Minibinder substitutions against an ASCH domain-containing protein

The target was an ASCH domain-containing protein: MLTLPIKRKWFDMICKGQKREEYREPSEYWRVRFNKAMNEYHGCRGQVFKVFPIQIRAGYRADCPTAKLWVHCIYGKGGAREWGANPEKNYFVLQILHVEKIENWEWRD

The starting design was a 79-residue minibinder: MAKYKFIVVQVIIDKKGNQTIPEYPKYVKTEKEAKKQAKKFIKEMDKLAKNSKGYAVAAFKLESSGPPVIAYIFVKENN

Co-folded model of the target and the binder:
Amino acid sequence: MLTLPIKRKWFDMICKGQKREEYREPSEYWRVRFNKAMNEYHGCRGQVFKVFPIQIRAGYRADCPTAKLWVHCIYGKGGAREWGANPEKNYFVLQILHVEKIENWEWRD
Amino acid sequence: MAKYKFIVVQVIIDKKGNQTIPEYPKYVKTEKEAKKQAKKFIKEMDKLAKNSKGYAVAAFKLESSGPPVIAYIFVKENN
Repeated sequence: MLTLPIKRKWFDMICKGQKREEYREPSEYWRVRFNKAMNEYHGCRGQVFKVFPIQIRAGYRADCPTAKLWVHCIYGKGGAREWGANPEKNYFVLQILHVEKIENWEWRD
Repeated sequence: MAKYKFIVVQVIIDKKGNQTIPEYPKYVKTEKEAKKQAKKFIKEMDKLAKNSKGYAVAAFKLESSGPPVIAYIFVKENN
């Protein structure tokens, strides 16, 4: 399962349901990683909406906050400025359909 | 915290076959609301996507764990 490090601010907003998209540069690096994540999940076969799981983490410690997201990845125009993206750029857009298994979230240094 | 049990999504399939998003998905509390929202998106997509290859609209039920489950899906090809 693909794991993405996310800044604490954005992680918190995702878990509160306030941030509904995550963005990555539309590069070959991210295309390969997202394609691998989609192909590793059998539920994507034959589906128009390819929904797959990823993990996000707010840090690199073993006890950092983590969550499991169910996402739909598309190539899309424009990111939300309030979520740290540029409305004028294209991104790989991870639409966040569902957040589950939020762990260590109440833990804050 | 089961505020929203369903999410309704849409995509337009452009002439190159790429999926694009005309607007944000909608979170709703009930399956009835999800189907109503999906039908609303279909009416909008019939207009917005008329010059595309087609569009798709789906409503997913959000479980406490595990994958979102398709509660409703509609796919239209224009050509």

All structures and binding effects described here came from computation, not experiment.

The first round made the substitution F60->V in binder strand 4, where the phenylalanine lay against target F49 and V51. The variant was a poorer predicted binder, so the starting design remained the template, the best design so far and the basis for the next round. No reliable pose emerged. Valine was probably too short to cover the hydrophobic surface that the ring had reached.

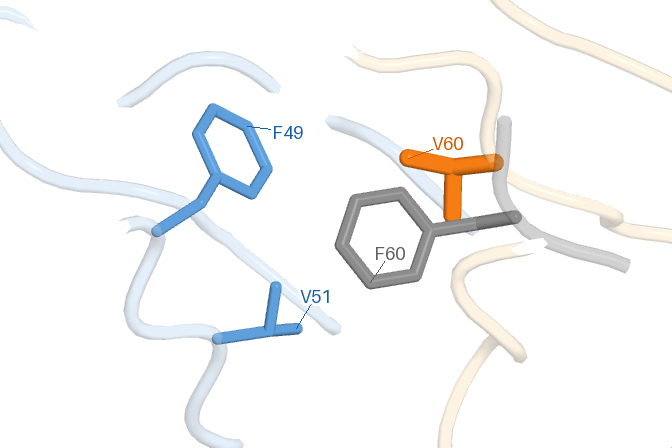
F60->V beside target F49 and V51, with the old side chain in gray, the new one in orange and target residues in blue. These views use one predicted model apiece and draw its polar contacts as dashes; the discussion ignores those that don't recur across predictions.

Round 2 tried I7->V in strand 1, at a residue touching target L97. It outperformed the template in silico and was carried forward. Valine kept the L97 contact, so the contacts alone did not explain the gain, though the smaller branched side chain may have fitted more comfortably.

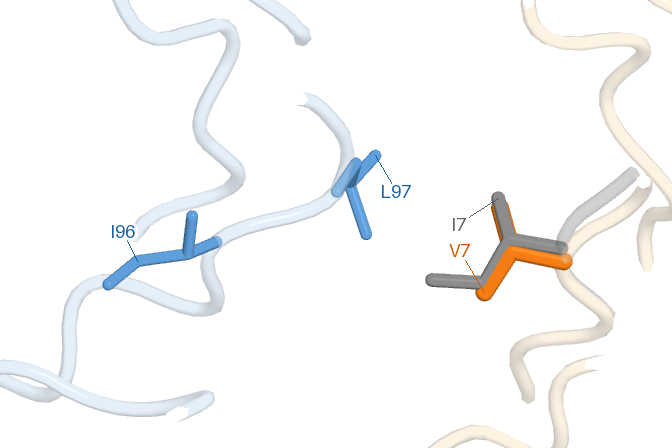
I7->V with target I96 and L97.

In round 3, I73->V shortened a strand 5 side chain that rested on target F49. Predicted binding was about the same, and the template was retained. V73 had no consistent partner, and binder Q19 lost its hydrogen bond to the target V48 backbone. New contacts from binder Y24, Y27 and I70 to target W83, L97 and Q47, respectively, may have compensated.

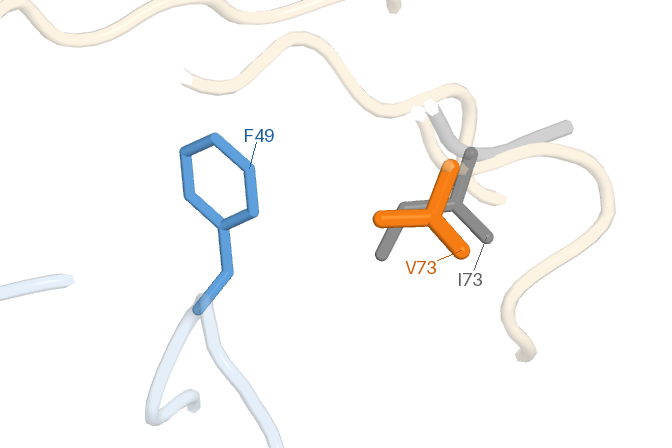
I73->V with target F49.

Round 4 replaced the same isoleucine, still against target F49, with an aromatic residue, I73->Y. The variant performed on a par with the template in silico and was not kept. Tyrosine gave up the F49 contact for a hydrogen bond to the target V48 backbone, while binder Y24, Y27 and A56 picked up contacts. The exchange appeared to be roughly even.

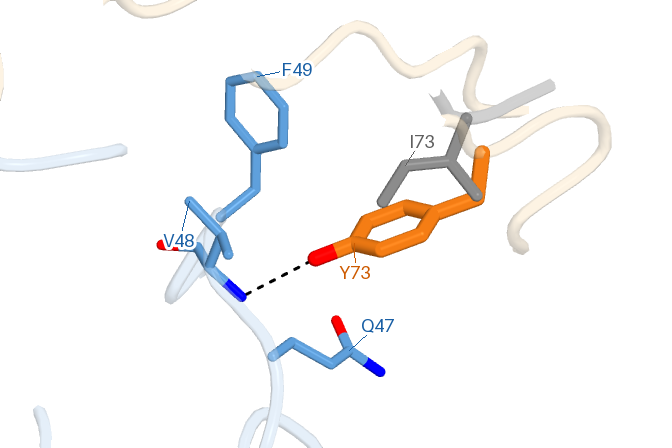
I73->Y with target Q47, V48 and F49.

Round 5 introduced V7->T where the strand 1 valine met target L97. This was a far poorer predicted binder, with no dependable placement on the target. Threonine has nearly the shape of valine but carries a hydroxyl in place of a methyl, suggesting that a polar group was costly against the leucine.

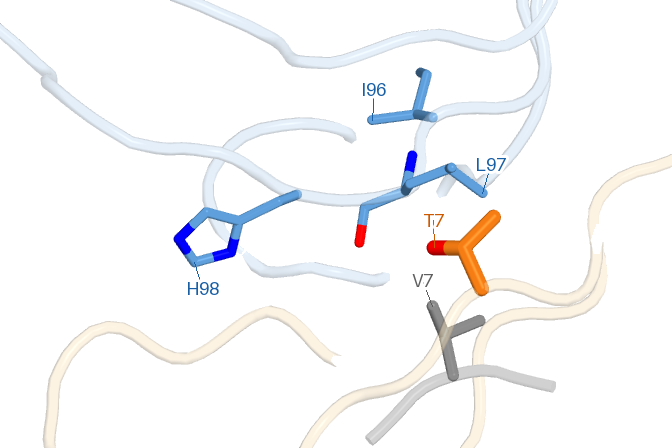
V7->T, overlaid on the template's pose, with target I96, L97 and H98.

In round 6, P68->W replaced a loop proline nestled against target V51 and W70. The variant underperformed badly in silico. Its pose was uncertain, but the indole may have been too large for the site, and removing proline may also have loosened the loop.

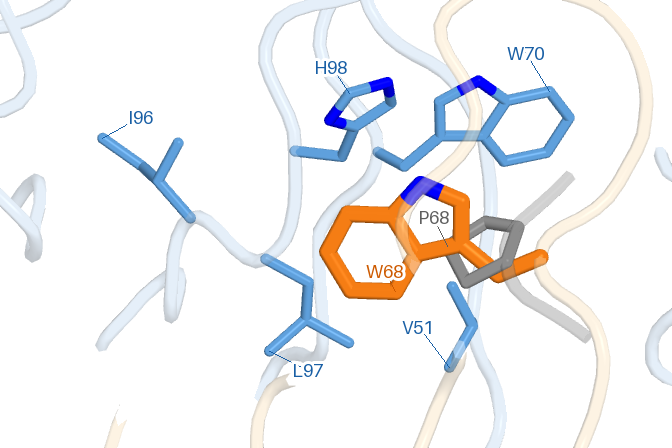
P68->W, overlaid on the template's pose, with target V51, W70, I96, L97 and H98.

Round 7 tested P68->Y at the same contact with target V51 and W70. It too was a much poorer predicted binder and yielded no trustworthy complex. Both aromatic results pointed to a need for proline's compactness, its backbone constraint, or both.

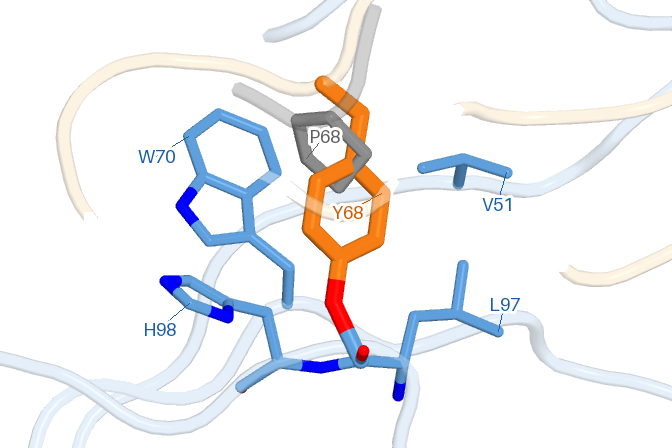
P68->Y with target V51, W70, L97 and H98.

Round 8 made A58->Y in strand 4, where the alanine methyl touched target F49. The design underperformed the template by a wide margin in silico. It could not be placed with confidence, plausibly because tyrosine took up the room that F49 needed against the binder's strands.

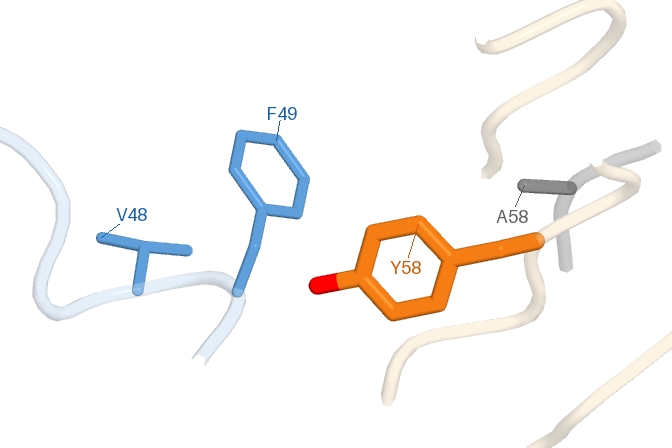
A58->Y with target V48 and F49.

In round 9, I21->S changed a binder loop residue that leaned on target I74. The variant was a far better predicted binder and became the template. Serine hydrogen-bonded to target Q95 and, through its backbone, to target K77. Binder N18 gained contact with target Y75, and binder Y24 with target R20 and W83, although binder Q19 lost a hydrogen bond to target H72. A small polar residue probably let this loop settle more closely onto the target.

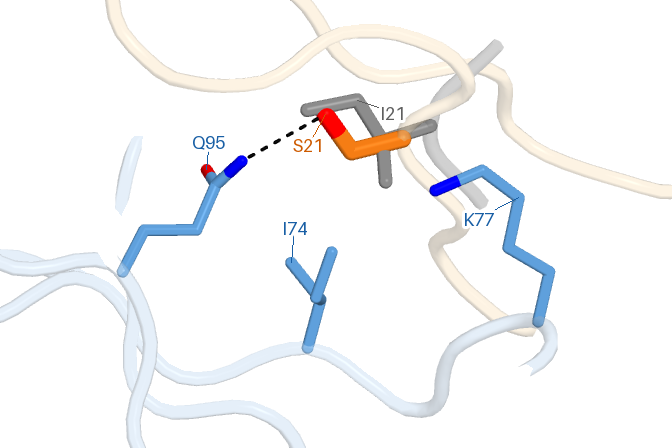
I21->S with target I74, K77 and Q95.

Round 10 applied P67->F to the loop proline lying on target W70. It underperformed in silico. Phenylalanine kept W70 and also reached target C44, but binder S65 parted from target E100, and binder P68 from target V51. Accommodating the ring may have displaced its neighbors.

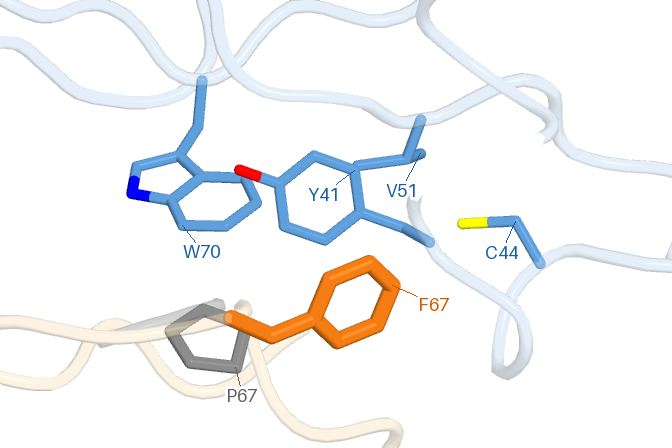
P67->F with target Y41, C44, V51 and W70.

Round 11 tried S65->D in the same loop, where serine touched target E100. Predicted binding was essentially unchanged, and serine stayed. Aspartate formed a salt bridge with target K101 but sat near the negative charge of E100, so attraction and repulsion may have cancelled. Contacts from binder Y24 to target R20 and binder P68 to target V51 were also lost.

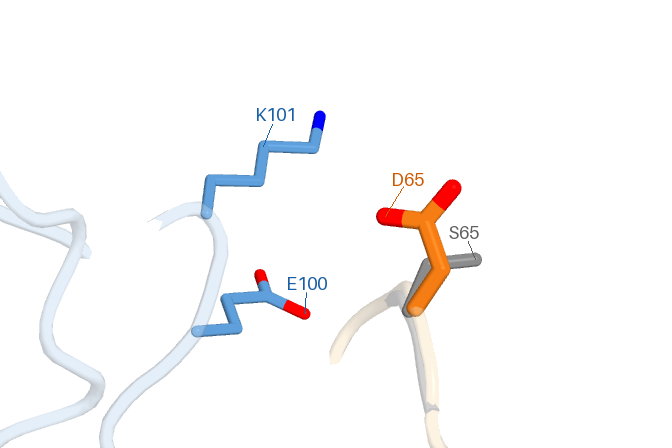
S65->D with target E100 and K101.

In round 12, G66->D added a side chain to a loop glycine whose backbone hydrogen-bonded to target W70 and E100. The result was a poorer predicted binder. Aspartate only grazed those residues, and binder Y27, S65 and P68 lost contacts, although Q19 and P67 gained some. The loop probably relied on a backbone shape that glycine adopts easily, and an acid near E100 may have added to the cost.

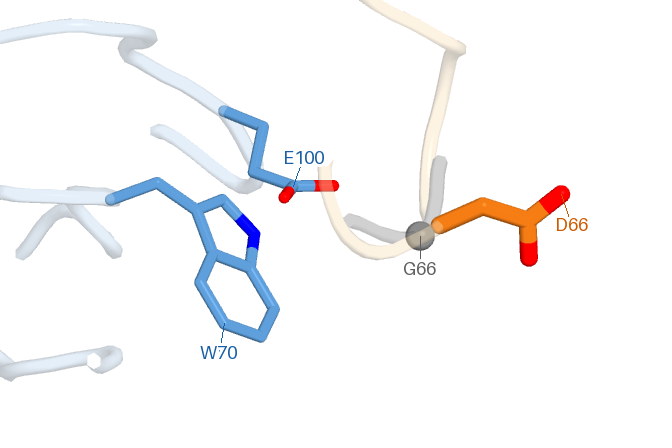
G66->D with target W70 and E100.

Round 13 returned to the proline on target W70 with P67->R. The variant roughly matched the template in silico and was not adopted. Arginine still lay against W70, but hydrogen bonds from the binder E63 and G66 backbones to target H98 and E100, respectively, disappeared. New packing of binder P25 on target L97 and binder I70 on target Q47 may have offset that loss.

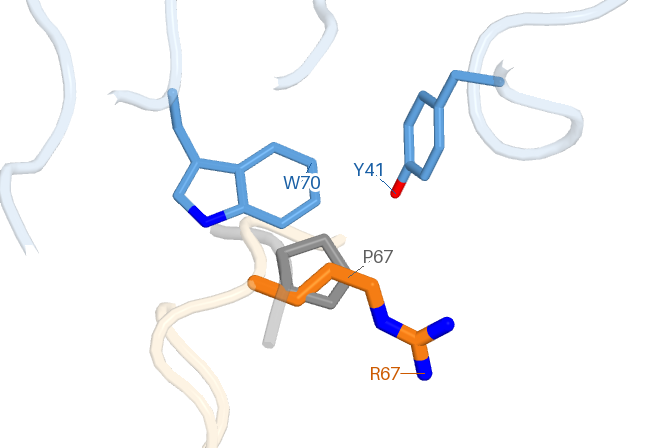
P67->R with target Y41 and W70.

Round 14 lengthened the strand 1 side chain facing target L97 with V7->M. This was a far poorer predicted binder. Methionine reached target Q95 as well as L97, and binder L62, G66 and P68 added contacts. However, binder S21 lost its hydrogen bond to Q95, and binder N18 and Y24 came away from target Y75 and R20. The longer chain seemed to shift the interface at the expense of contacts that had arrived with S21.

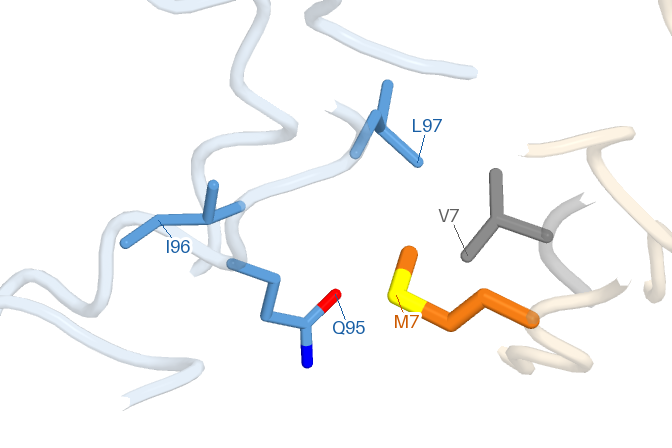
V7->M with target Q95, I96 and L97.

In round 15, S21->E replaced the loop serine that hydrogen-bonded to target K77 and Q95. It underperformed the template in silico. Those bonds vanished, binder Y24 lost target R20, and the new glutamate lay close to the target's own E21. Charge repulsion and the missing hydrogen bonds were the likely causes.

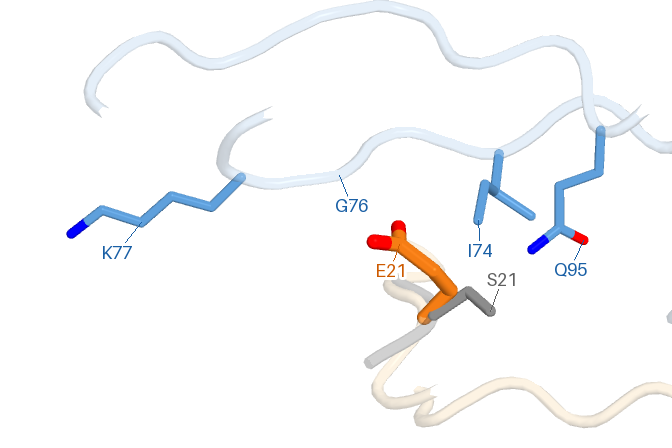
S21->E with target I74, G76, K77 and Q95.

Round 16 made I73->E at the strand 5 contact with target F49. The variant was a better predicted binder and became the template. Glutamate lay along target G46, Q47 and F49 and hydrogen-bonded to the backbone of Q47, V48 and F49. Binder V9 reached target L97, and binder Q10 and Q19 bonded to target Q95 and H72, respectively, while binder S65 and P68 lost contacts. A carboxylate can accept hydrogen bonds from successive backbone amides, which probably secured this target loop in a way that valine and tyrosine could not.

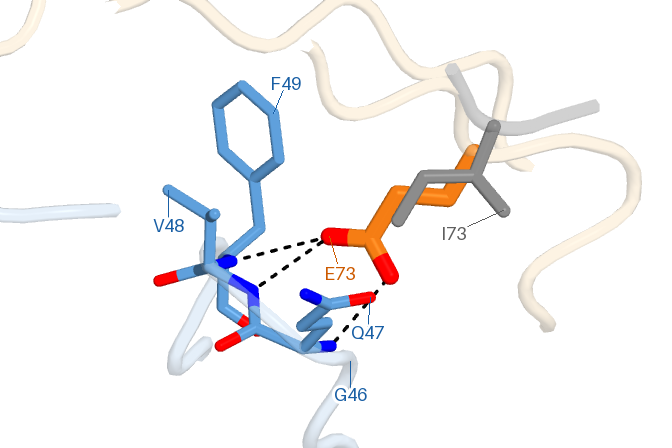
I73->E with target G46, Q47, V48 and F49.

The best design overall carried I7->V/I21->S/I73->E. It was a far better predicted binder than the starting design, and its interface was modelled with confidence.

Its sequence was: MAKYKFVVVQVIIDKKGNQTSPEYPKYVKTEKEAKKQAKKFIKEMDKLAKNSKGYAVAAFKLESSGPPVIAYEFVKENN

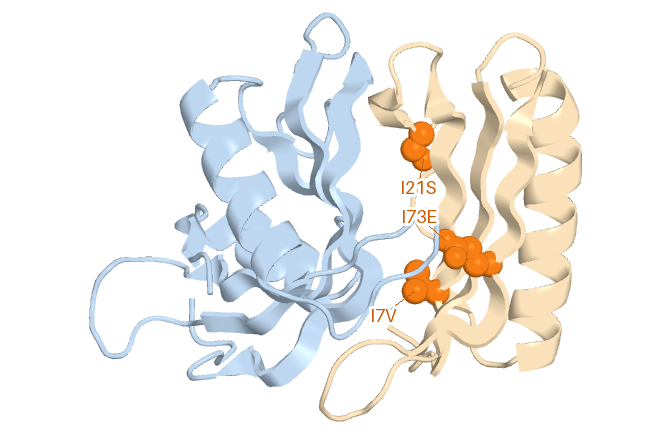
The whole final complex, with the target in pale blue, the binder in pale orange and the side chains that differ from the start as orange spheres.

The predictions favored a closely fitted hydrophobic face over target F49, V51 and L97, supplied by binder V7, V9, V11, A56, A58 and F60. Position 7 did best with a small, nonpolar, branched side chain, position 58 with a small one and position 60 with an aromatic ring. Around that face, they favored well-placed hydrogen bonds: from serine at binder position 21 to target Q95, from glutamate at 73 to the backbone of target Q47 through F49, and from the backbone of glycine at 66 to target W70 and E100. Proline was preferred at binder position 68, while 65 tolerated aspartate and 67 tolerated arginine. The binder changes to avoid, by these predictions, were polarity or extra length at 7, aromatic bulk at 58, 67 or 68, a shortened side chain at 60, and acids at 21 or 66, near the target's own glutamates.